# Mutating a minibinder against an MliC family protein

The target was an MliC family protein from an unclassified Phenylobacterium, possibly a single domain of it.

Target sequence: MRLLTLTLGLALCACASTPPLDRPAAVLHCENGETVEAGYAGNIAVVRYKNRRHEMRVAMSASGARYIGDGMQWWTKGFDQGTIAPLPPGETIATEGLVTCKAGPPPPGPTPDS

Starting binder sequence: SSMTLKEIIEILRRIIKAMKDPEVRREAEEGLRFFQWLLERARARGEDGEEHKYPAAFAAFLKMADPRIEEAYRRLQ

Folding the sequences together gives this model.
Amino acid sequence: MRLLTLTLGLALCACASTPPLDRPAAVLHCENGETVEAGYAGNIAVVRYKNRRHEMRVAMSASGARYIGDGMQWWTKGFDQGTIAPLPPGETIATEGLVTCKAGPPPPGPTPDS
Amino acid sequence: SSMTLKEIIEILRRIIKAMKDPEVRREAEEGLRFFQWLLERARARGEDGEEHKYPAAFAAFLKMADPRIEEAYRRLQ
Repeated sequence: MRLLTLTLGLALCACASTPPLDRPAAVLHCENGETVEAGYAGNIAVVRYKNRRHEMRVAMSASGARYIGDGMQWWTKGFDQGTIAPLPPGETIATEGLVTCKAGPPPPGPTPDS
Repeated sequence: SSMTLKEIIEILRRIIKAMKDPEVRREAEEGLRFFQWLLERARARGEDGEEHKYPAAFAAFLKMADPRIEEAYRRLQ
């Protein structure tokens, strides 16, 4: 059915769209100096990390909520902290490169102490 | 040195039994369910949960969890 091919093409063009979020996206500051911007819509998390946007789906978790997709894992506890990590293909859980991120004021920049 | 999934599950059962705070105990129970689910997945893939990557998954859980869960784990050592 030719209609299916047309709809697939339109879906690819929507890569810049953001679903209606359940709450405003949060900015979290990571222990490696990076930031995570995380927005949530139902079972979806949209995470911006290292200048890349990742769309992730909820997965089985222990504590909090765990989202996986696009080669990444975002594992949260509430809305004020989480860990971000790469998730290699075929892996169930990320166990390497875990970086903790927390909401709150950004850490001080390279400002010399006086 | 390496812990199996079965050992992680047994450790979590002991932590739950000893945990007084009901919210922290609930978090340990969520951990137990997660590692049981990992064991089911490992068995479905022809694995028996003996791979060394699962101790790292347990460490990741402890990093996310209330610190009293890790404290209880240390007391069991």

All structures and outcomes here were computed predictions of the interface, and none was measured in an experiment.

## 1. L38N

Binder L38, in helix 2, rested against T92 in a target loop. Its replacement by asparagine was computed to be unfavorable, and the starting sequence remained the working design. The mutant could not be placed reliably on the target. A shorter, polar amide was probably a poor substitute for leucine's nonpolar surface.

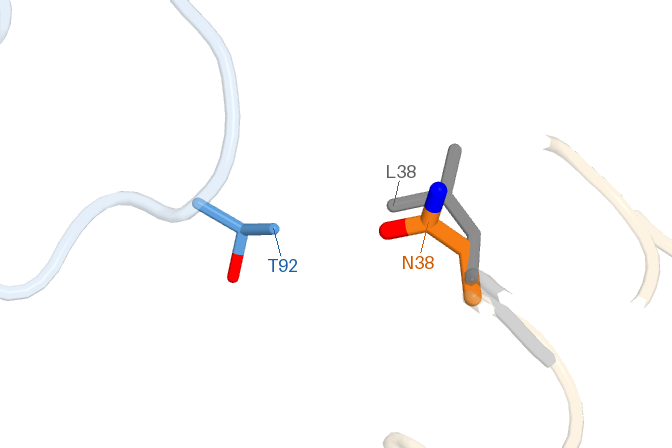
L38N near target T92, with the mutant laid onto the earlier pose, the old side chain gray, the new one orange and the target blue. Here and below, any dashes link polar atoms that lie close in one sampled model; some don't hold up in repeat predictions, and the text doesn't count them.

## 2. E30R and F34Y

Both mutations lay in helix 2, where E30 grazed target A62 and S63, and F34 nestled among target M60, S61, A62, W75 and I93. The pair was computed to be strongly unfavorable and was discarded. No dependable binding geometry emerged, and this mutant could not separate the charge reversal from the added hydroxyl.

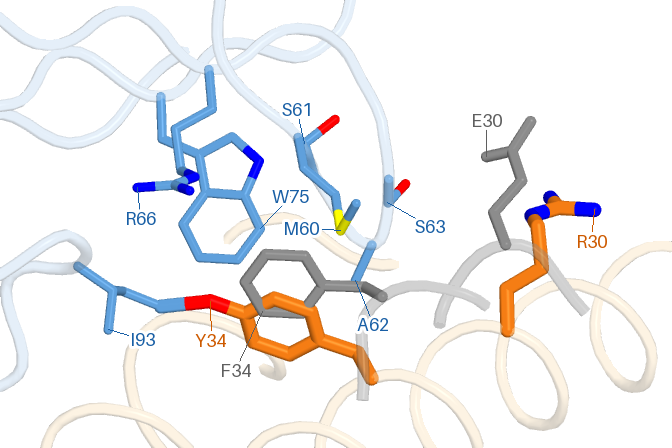
E30R and F34Y with target M60 to S63, R66, W75 and I93.

## 3. P55E

Binder P55, in helix 3, had no lasting contact with the target. Glutamate here was computed to be favorable, and the mutant became the working design. E55 made no stable contact either, but binder R45 gained a salt bridge to target E91, and binder K53 settled against target T95. Removing proline's backbone constraint may have let the neighboring segment adjust.

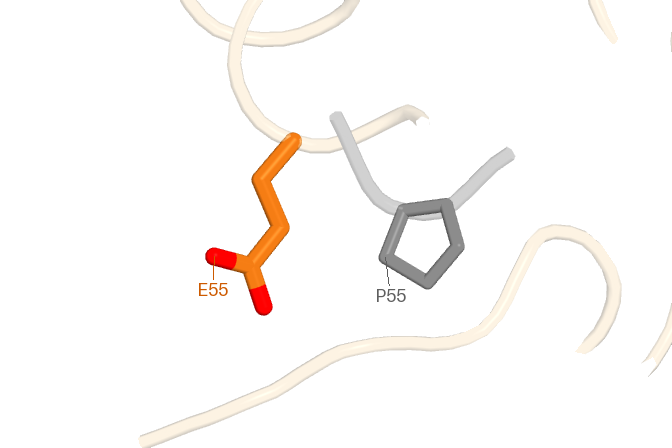
P55E, with no target residue close enough to draw.

## 4. L38M

In the working design, L38 touched target T92 and I93. Methionine, although also hydrophobic, was computed to be highly unfavorable and was not kept. M38 retained only I93, while binder K53 lost its salt bridge to target E91 and binder Y54 lost contact with I93. The site seemed to require leucine's branched shape as well as its nonpolar character.

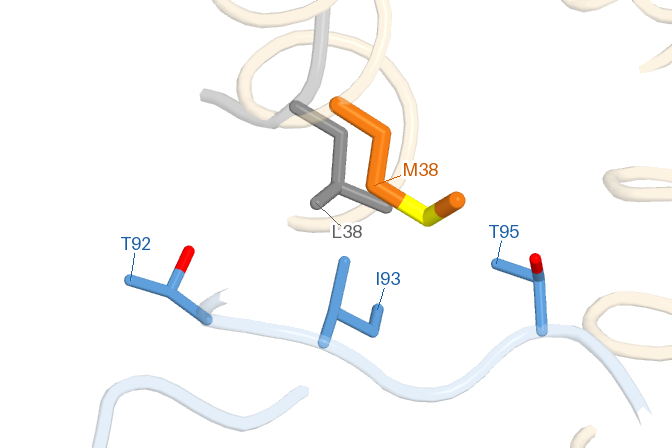
L38M beside target T92, I93 and T95.

## 5. E27A and A60L

E27, in helix 2, hydrogen-bonded to target S63 and formed a salt bridge with target K77. A60, in helix 3, lay against target W75. Mutating both was computed to be unfavorable, so the working design stood.

A27 had no persistent partner, whereas L60 kept W75 and reached target L98. Binder L38, R45 and K53 lost contacts with target I93, E91 and T95, respectively. The missing polar interactions, crowding by leucine, or both could have been responsible.

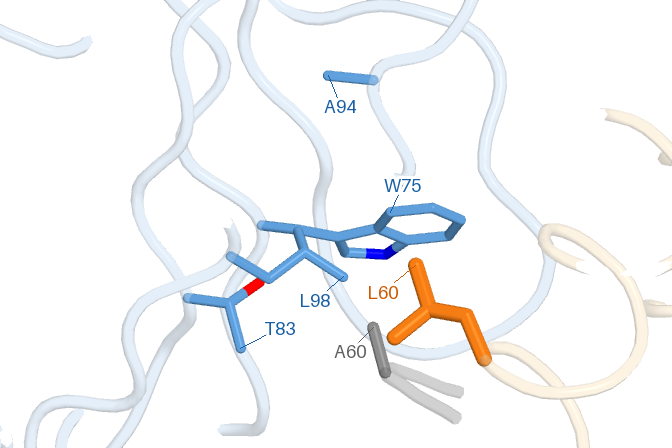
A60L with target W75, T83, A94 and L98.

## 6. E30Q

Binder E30 only brushed target A62 and S63. Exchanging its carboxylate for an amide was computed to be roughly neutral, and glutamate stayed. Q30 skimmed A62, while binder R41 and F61 picked up contacts with target T92 and S63, respectively. The negative charge at this peripheral position appeared dispensable.

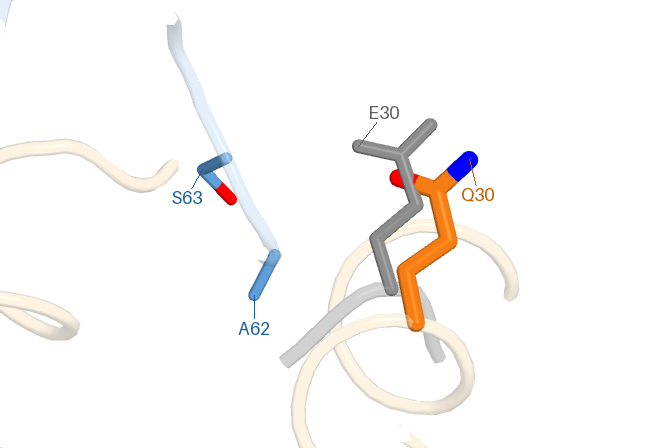
E30Q next to target A62 and S63.

## 7. E47G

E47, in the binder loop between helices 2 and 3, sat near the like charge of target E91. The change to glycine was computed to be favorable and joined P55E in the working design.

G47 made no regular target contact. Binder M64 gained packing against target S63 and K77, although the salt bridge from binder E27 to K77 and the contact of binder A56 with target T95 disappeared. Relief of charge repulsion was the likeliest benefit, perhaps helped by a more flexible loop.

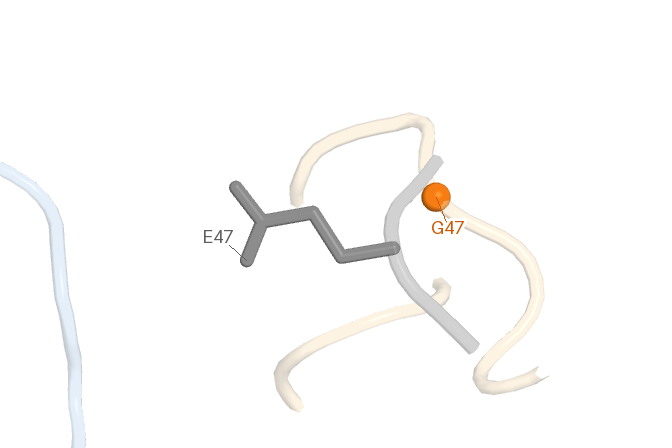
E47G, with the old binder laid onto the new pose and no target residue near enough to draw.

## 8. H52K

H52, in the same binder loop, had no consistent target partner. Lysine was computed to make little difference, and the working design was unchanged. K52 formed a salt bridge with target E91 and touched target T95, and binder R41 gained a hydrogen bond to target T92. However, binder K53 gave up its own bridge to E91, so one lysine apparently just replaced another.

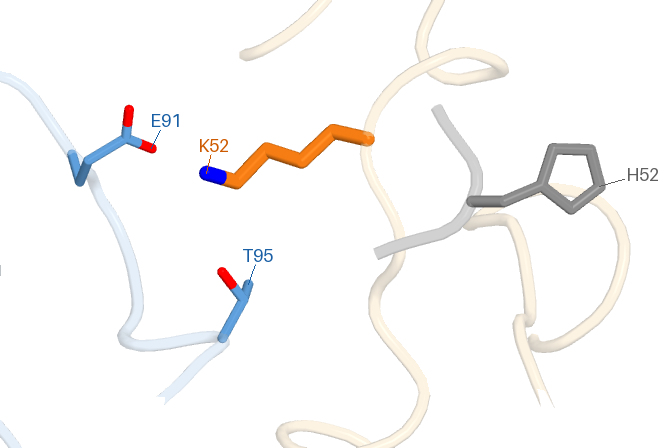
H52K with target E91 and T95, the old binder laid onto the new pose.

## 9. K63Y

K63, in helix 3, made a hydrogen bond to target T100 and a backbone hydrogen bond with target Q81. Tyrosine proved markedly unfavorable in the computation and was rejected. The mutant's position on the target was uncertain. A rigid ring presumably could not reproduce the reach and charged tip of lysine beside these polar strand residues.

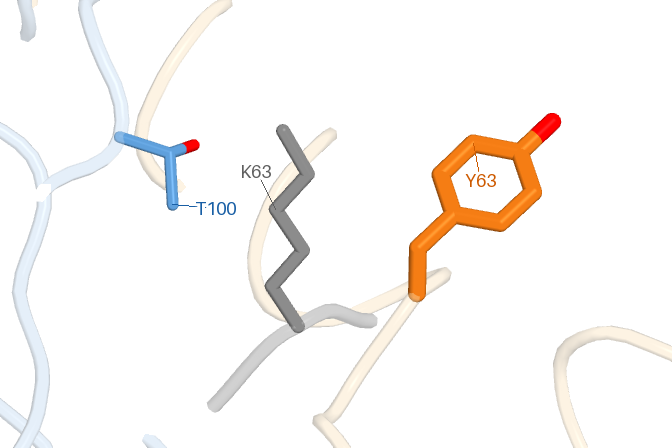
K63Y near target T100, with the mutant laid onto the earlier pose.

## 10. F34Y

Binder F34 now contacted target M60, S61, A62, R66, W75 and I93. On its own, the tyrosine mutation was computed to be strongly unfavorable, and phenylalanine remained. Again no trustworthy complex was predicted, suggesting that F34Y alone could have accounted for the result of mutant 2. This largely nonpolar pocket seemed to tolerate little extra size or polarity.

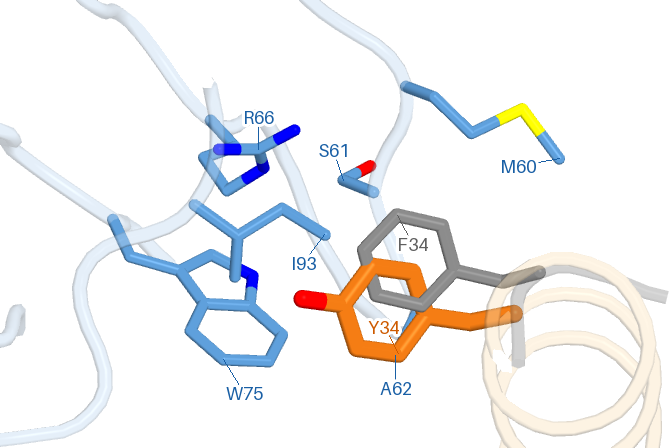
F34Y among target M60, S61, A62, R66, W75 and I93.

## 11. I8A and H52K

Neither I8, in helix 1, nor H52, in the binder loop, engaged the target consistently. Together the mutations were computed to be favorable, and both entered the working design. A8 and K52 also lacked stable target contacts, so the interface did not explain the gain. H52K alone had been neutral, which pointed to an indirect effect of I8A or of the combination.

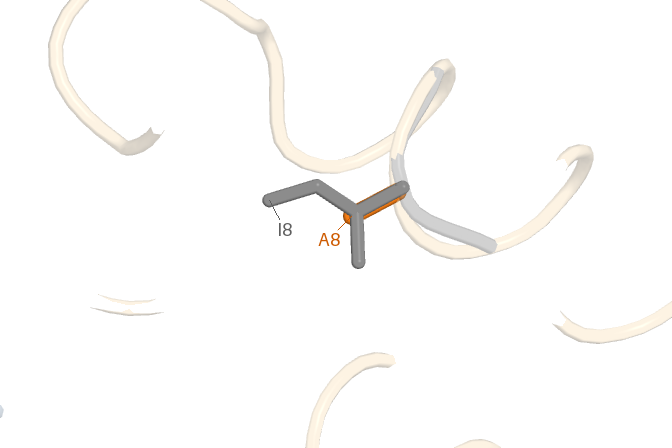
I8A, with no target residue within drawing range.

## 12. F61Y

F61, in helix 3, leaned on target A62 and S63. The computed effect of tyrosine was negligible, and it was not adopted. Y61 kept A62 and exchanged S63 for target W75. Unlike position 34, this site apparently had room for a hydroxyl.

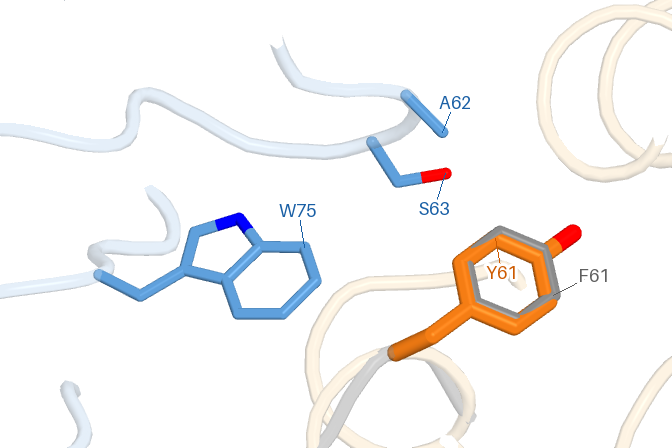
F61Y with target A62, S63 and W75.

## 13. E30D and M64Q

Binder E30 lightly touched target A62, while M64, in helix 3, lay across target S63, W75, T76 and K77. This double mutant was computed to be very unfavorable and was set aside.

D30 still grazed A62. Q64 packed against S63 and W75 and hydrogen-bonded to the backbone of W75 and K77, but no longer packed against T76 or K77. The new bonds may not have repaid the burial of an amide, although aspartate could also have weakened helix 2.

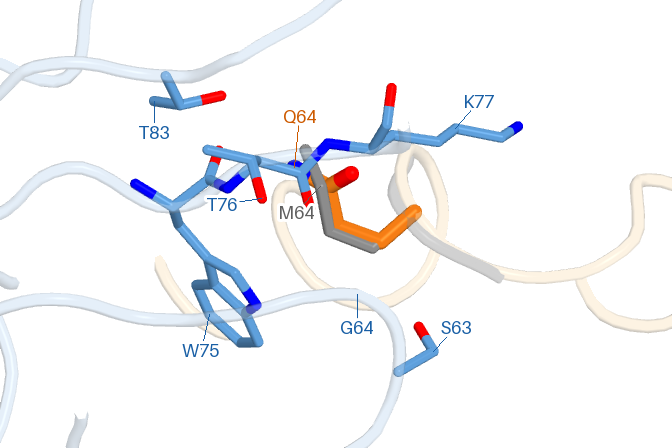
M64Q with target S63, G64, W75, T76, K77 and T83.

## 14. L38A and F61Y

Binder L38 covered target T92 and I93, and binder F61 met target A62 and S63. The computation found the two mutations strongly unfavorable together, and neither was retained.

Y61 preserved both contacts, but A38 scarcely reached I93. Binder F34, R41 and K53 lost their interactions with target W75, T92 and E91, respectively, though binder E27 regained its bridge to target K77 and binder W37 reached I93. Since F61Y alone had been neutral, the gap left by alanine was the probable cause.

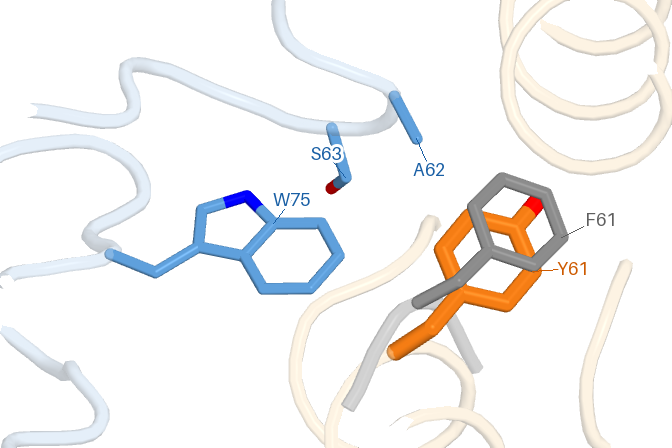
F61Y beside target A62, S63 and W75.

## 15. F34Y and A60S

Binder F34 occupied its pocket between target M60, W75 and I93, and binder A60 also touched W75. A large unfavorable change was computed for the pair, leaving the working design as it was.

Y34 kept most of its packing and hydrogen-bonded to target R66, and S60 stayed against W75. Binder R41 lost contact with target T92. The result matched that of F34Y alone, suggesting that a hydrogen-bond partner did not make the hydroxyl acceptable.

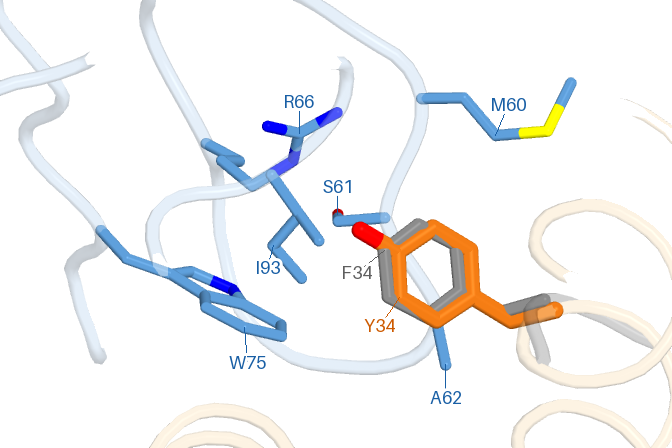
F34Y surrounded by target M60, S61, A62, R66, W75 and I93.

## 16. R45E

R45, in helix 2, donated a hydrogen bond to target T92. Reversing its charge was computed to be sharply unfavorable, so arginine stayed.

E45 found no lasting partner. Binder Y54 left target I93 and T95, and binder A60 left target W75, although the E27 salt bridge and the A56 contact with T95 returned. Glutamate could not donate the hydrogen bond and was probably repelled by target E91, consistent with the earlier benefit of removing E47.

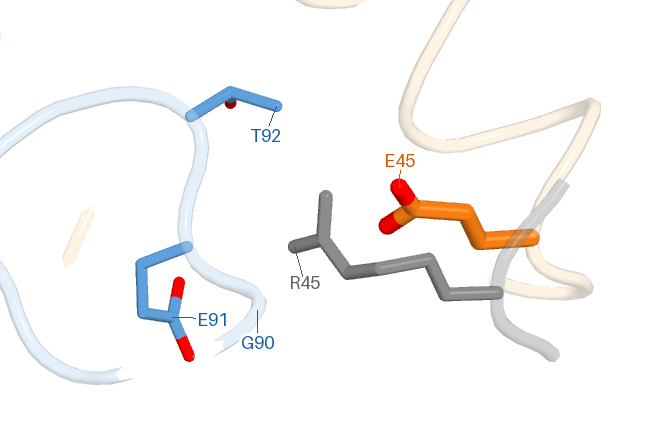
R45E near target G90, E91 and T92.

## 17. A65F

A65, in the loop after helix 3, made a backbone hydrogen bond with target K77. Phenylalanine was computed to be unfavorable and was not carried forward.

F65 lay against target A62 and S63 instead. Binder E27 and M64 both lost their interactions with S63, and binder F34 lost target R66. The ring seemed to win its contacts by displacing existing ones.

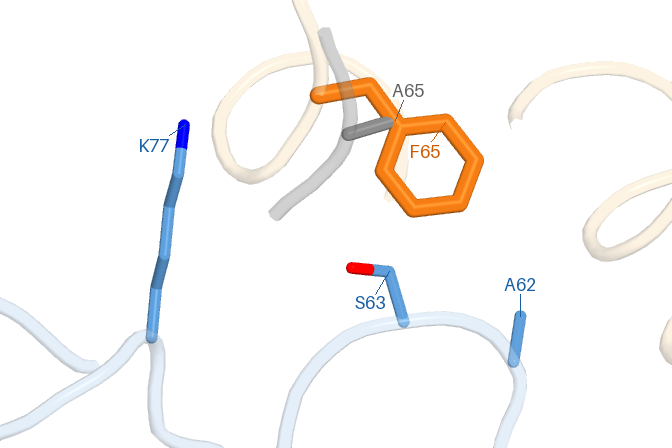
A65F with target A62, S63 and K77.

## 18. F34W

Binder F34 packed against target M60, S61, A62, R66, W75 and I93. Enlarging it to tryptophan was computed to be strongly unfavorable, and the mutant was dropped.

W34 kept all but R66 and hydrogen-bonded to the M60 backbone, while binder E27 and M64 gained polar interactions with target K77. However, binder W37 and L38 lost target T92, and binder K53 lost target E91. The larger ring may have pushed the binder away from that loop.

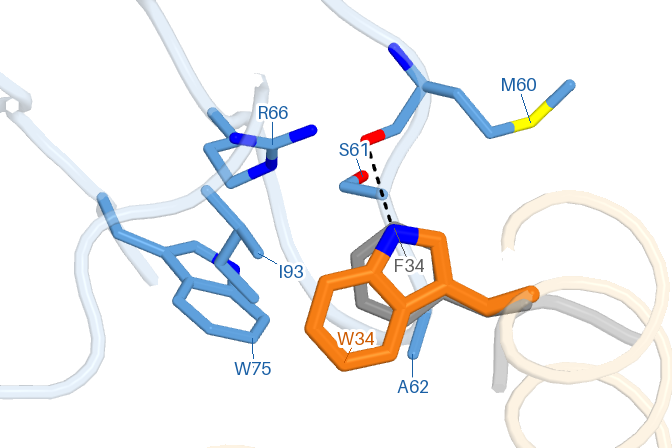
F34W among target M60, S61, A62, R66, W75 and I93.

## 19. A60S

Binder A60 rested on target W75. Serine was computed to be essentially neutral, so alanine was kept. S60 preserved the contact, and binder A56 gained one with target L98. A small polar residue seemed acceptable here, further implicating F34Y in the result of mutant 15.

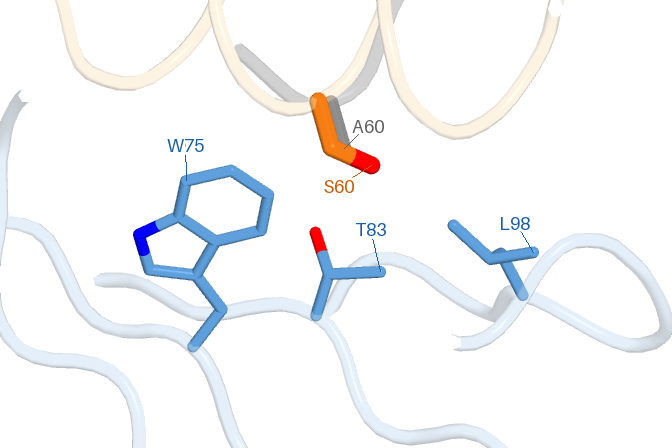
A60S with target W75, T83 and L98.

## The resulting design

The best design was mutant 11, which carried I8A, E47G, H52K and P55E. It was computed to be far more favorable than the start and had a confidently predicted interface, although none of the four new residues made a stable target contact.

Final binder sequence: SSMTLKEAIEILRRIIKAMKDPEVRREAEEGLRFFQWLLERARARGGDGEEKKYEAAFAAFLKMADPRIEEAYRRLQ

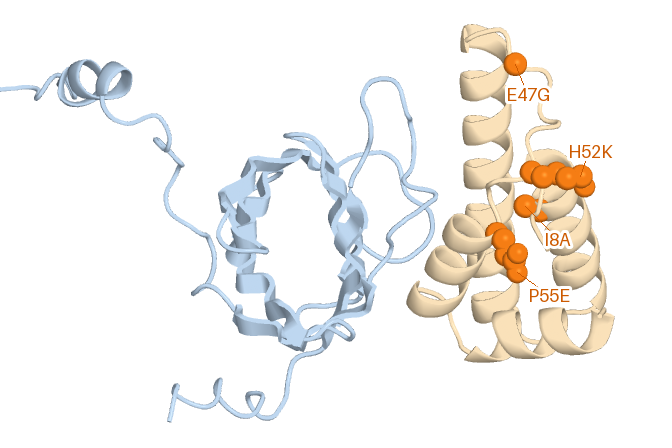
The whole final complex, with the target pale blue, the binder pale orange and the side chains that differ from the start as orange spheres.

## What the predictions favored

The predictions favored a closely fitted hydrophobic center: phenylalanine at binder position 34, between target M60, A62, W75 and I93, and leucine at 38, against target T92 and I93. Every replacement at either position was unfavorable. Methionine at 64 also appeared to suit target W75 to K77, though it was changed only in a double mutant.

Around this center, the models preferred long, basic hydrogen-bond donors at binder positions 45 and 63, facing target T92 and T100. Position 61 accepted phenylalanine or tyrosine, position 60 accepted alanine or serine, and position 65 did better with alanine than with a bulky ring.

The changes to avoid were acidic side chains at binder positions 45 and 47, near target E91, and extra bulk or polarity at 34, even when it added a hydrogen bond. The predicted gains came from keeping the central contacts intact while changing residues outside them, including a nearby like charge and a helix proline.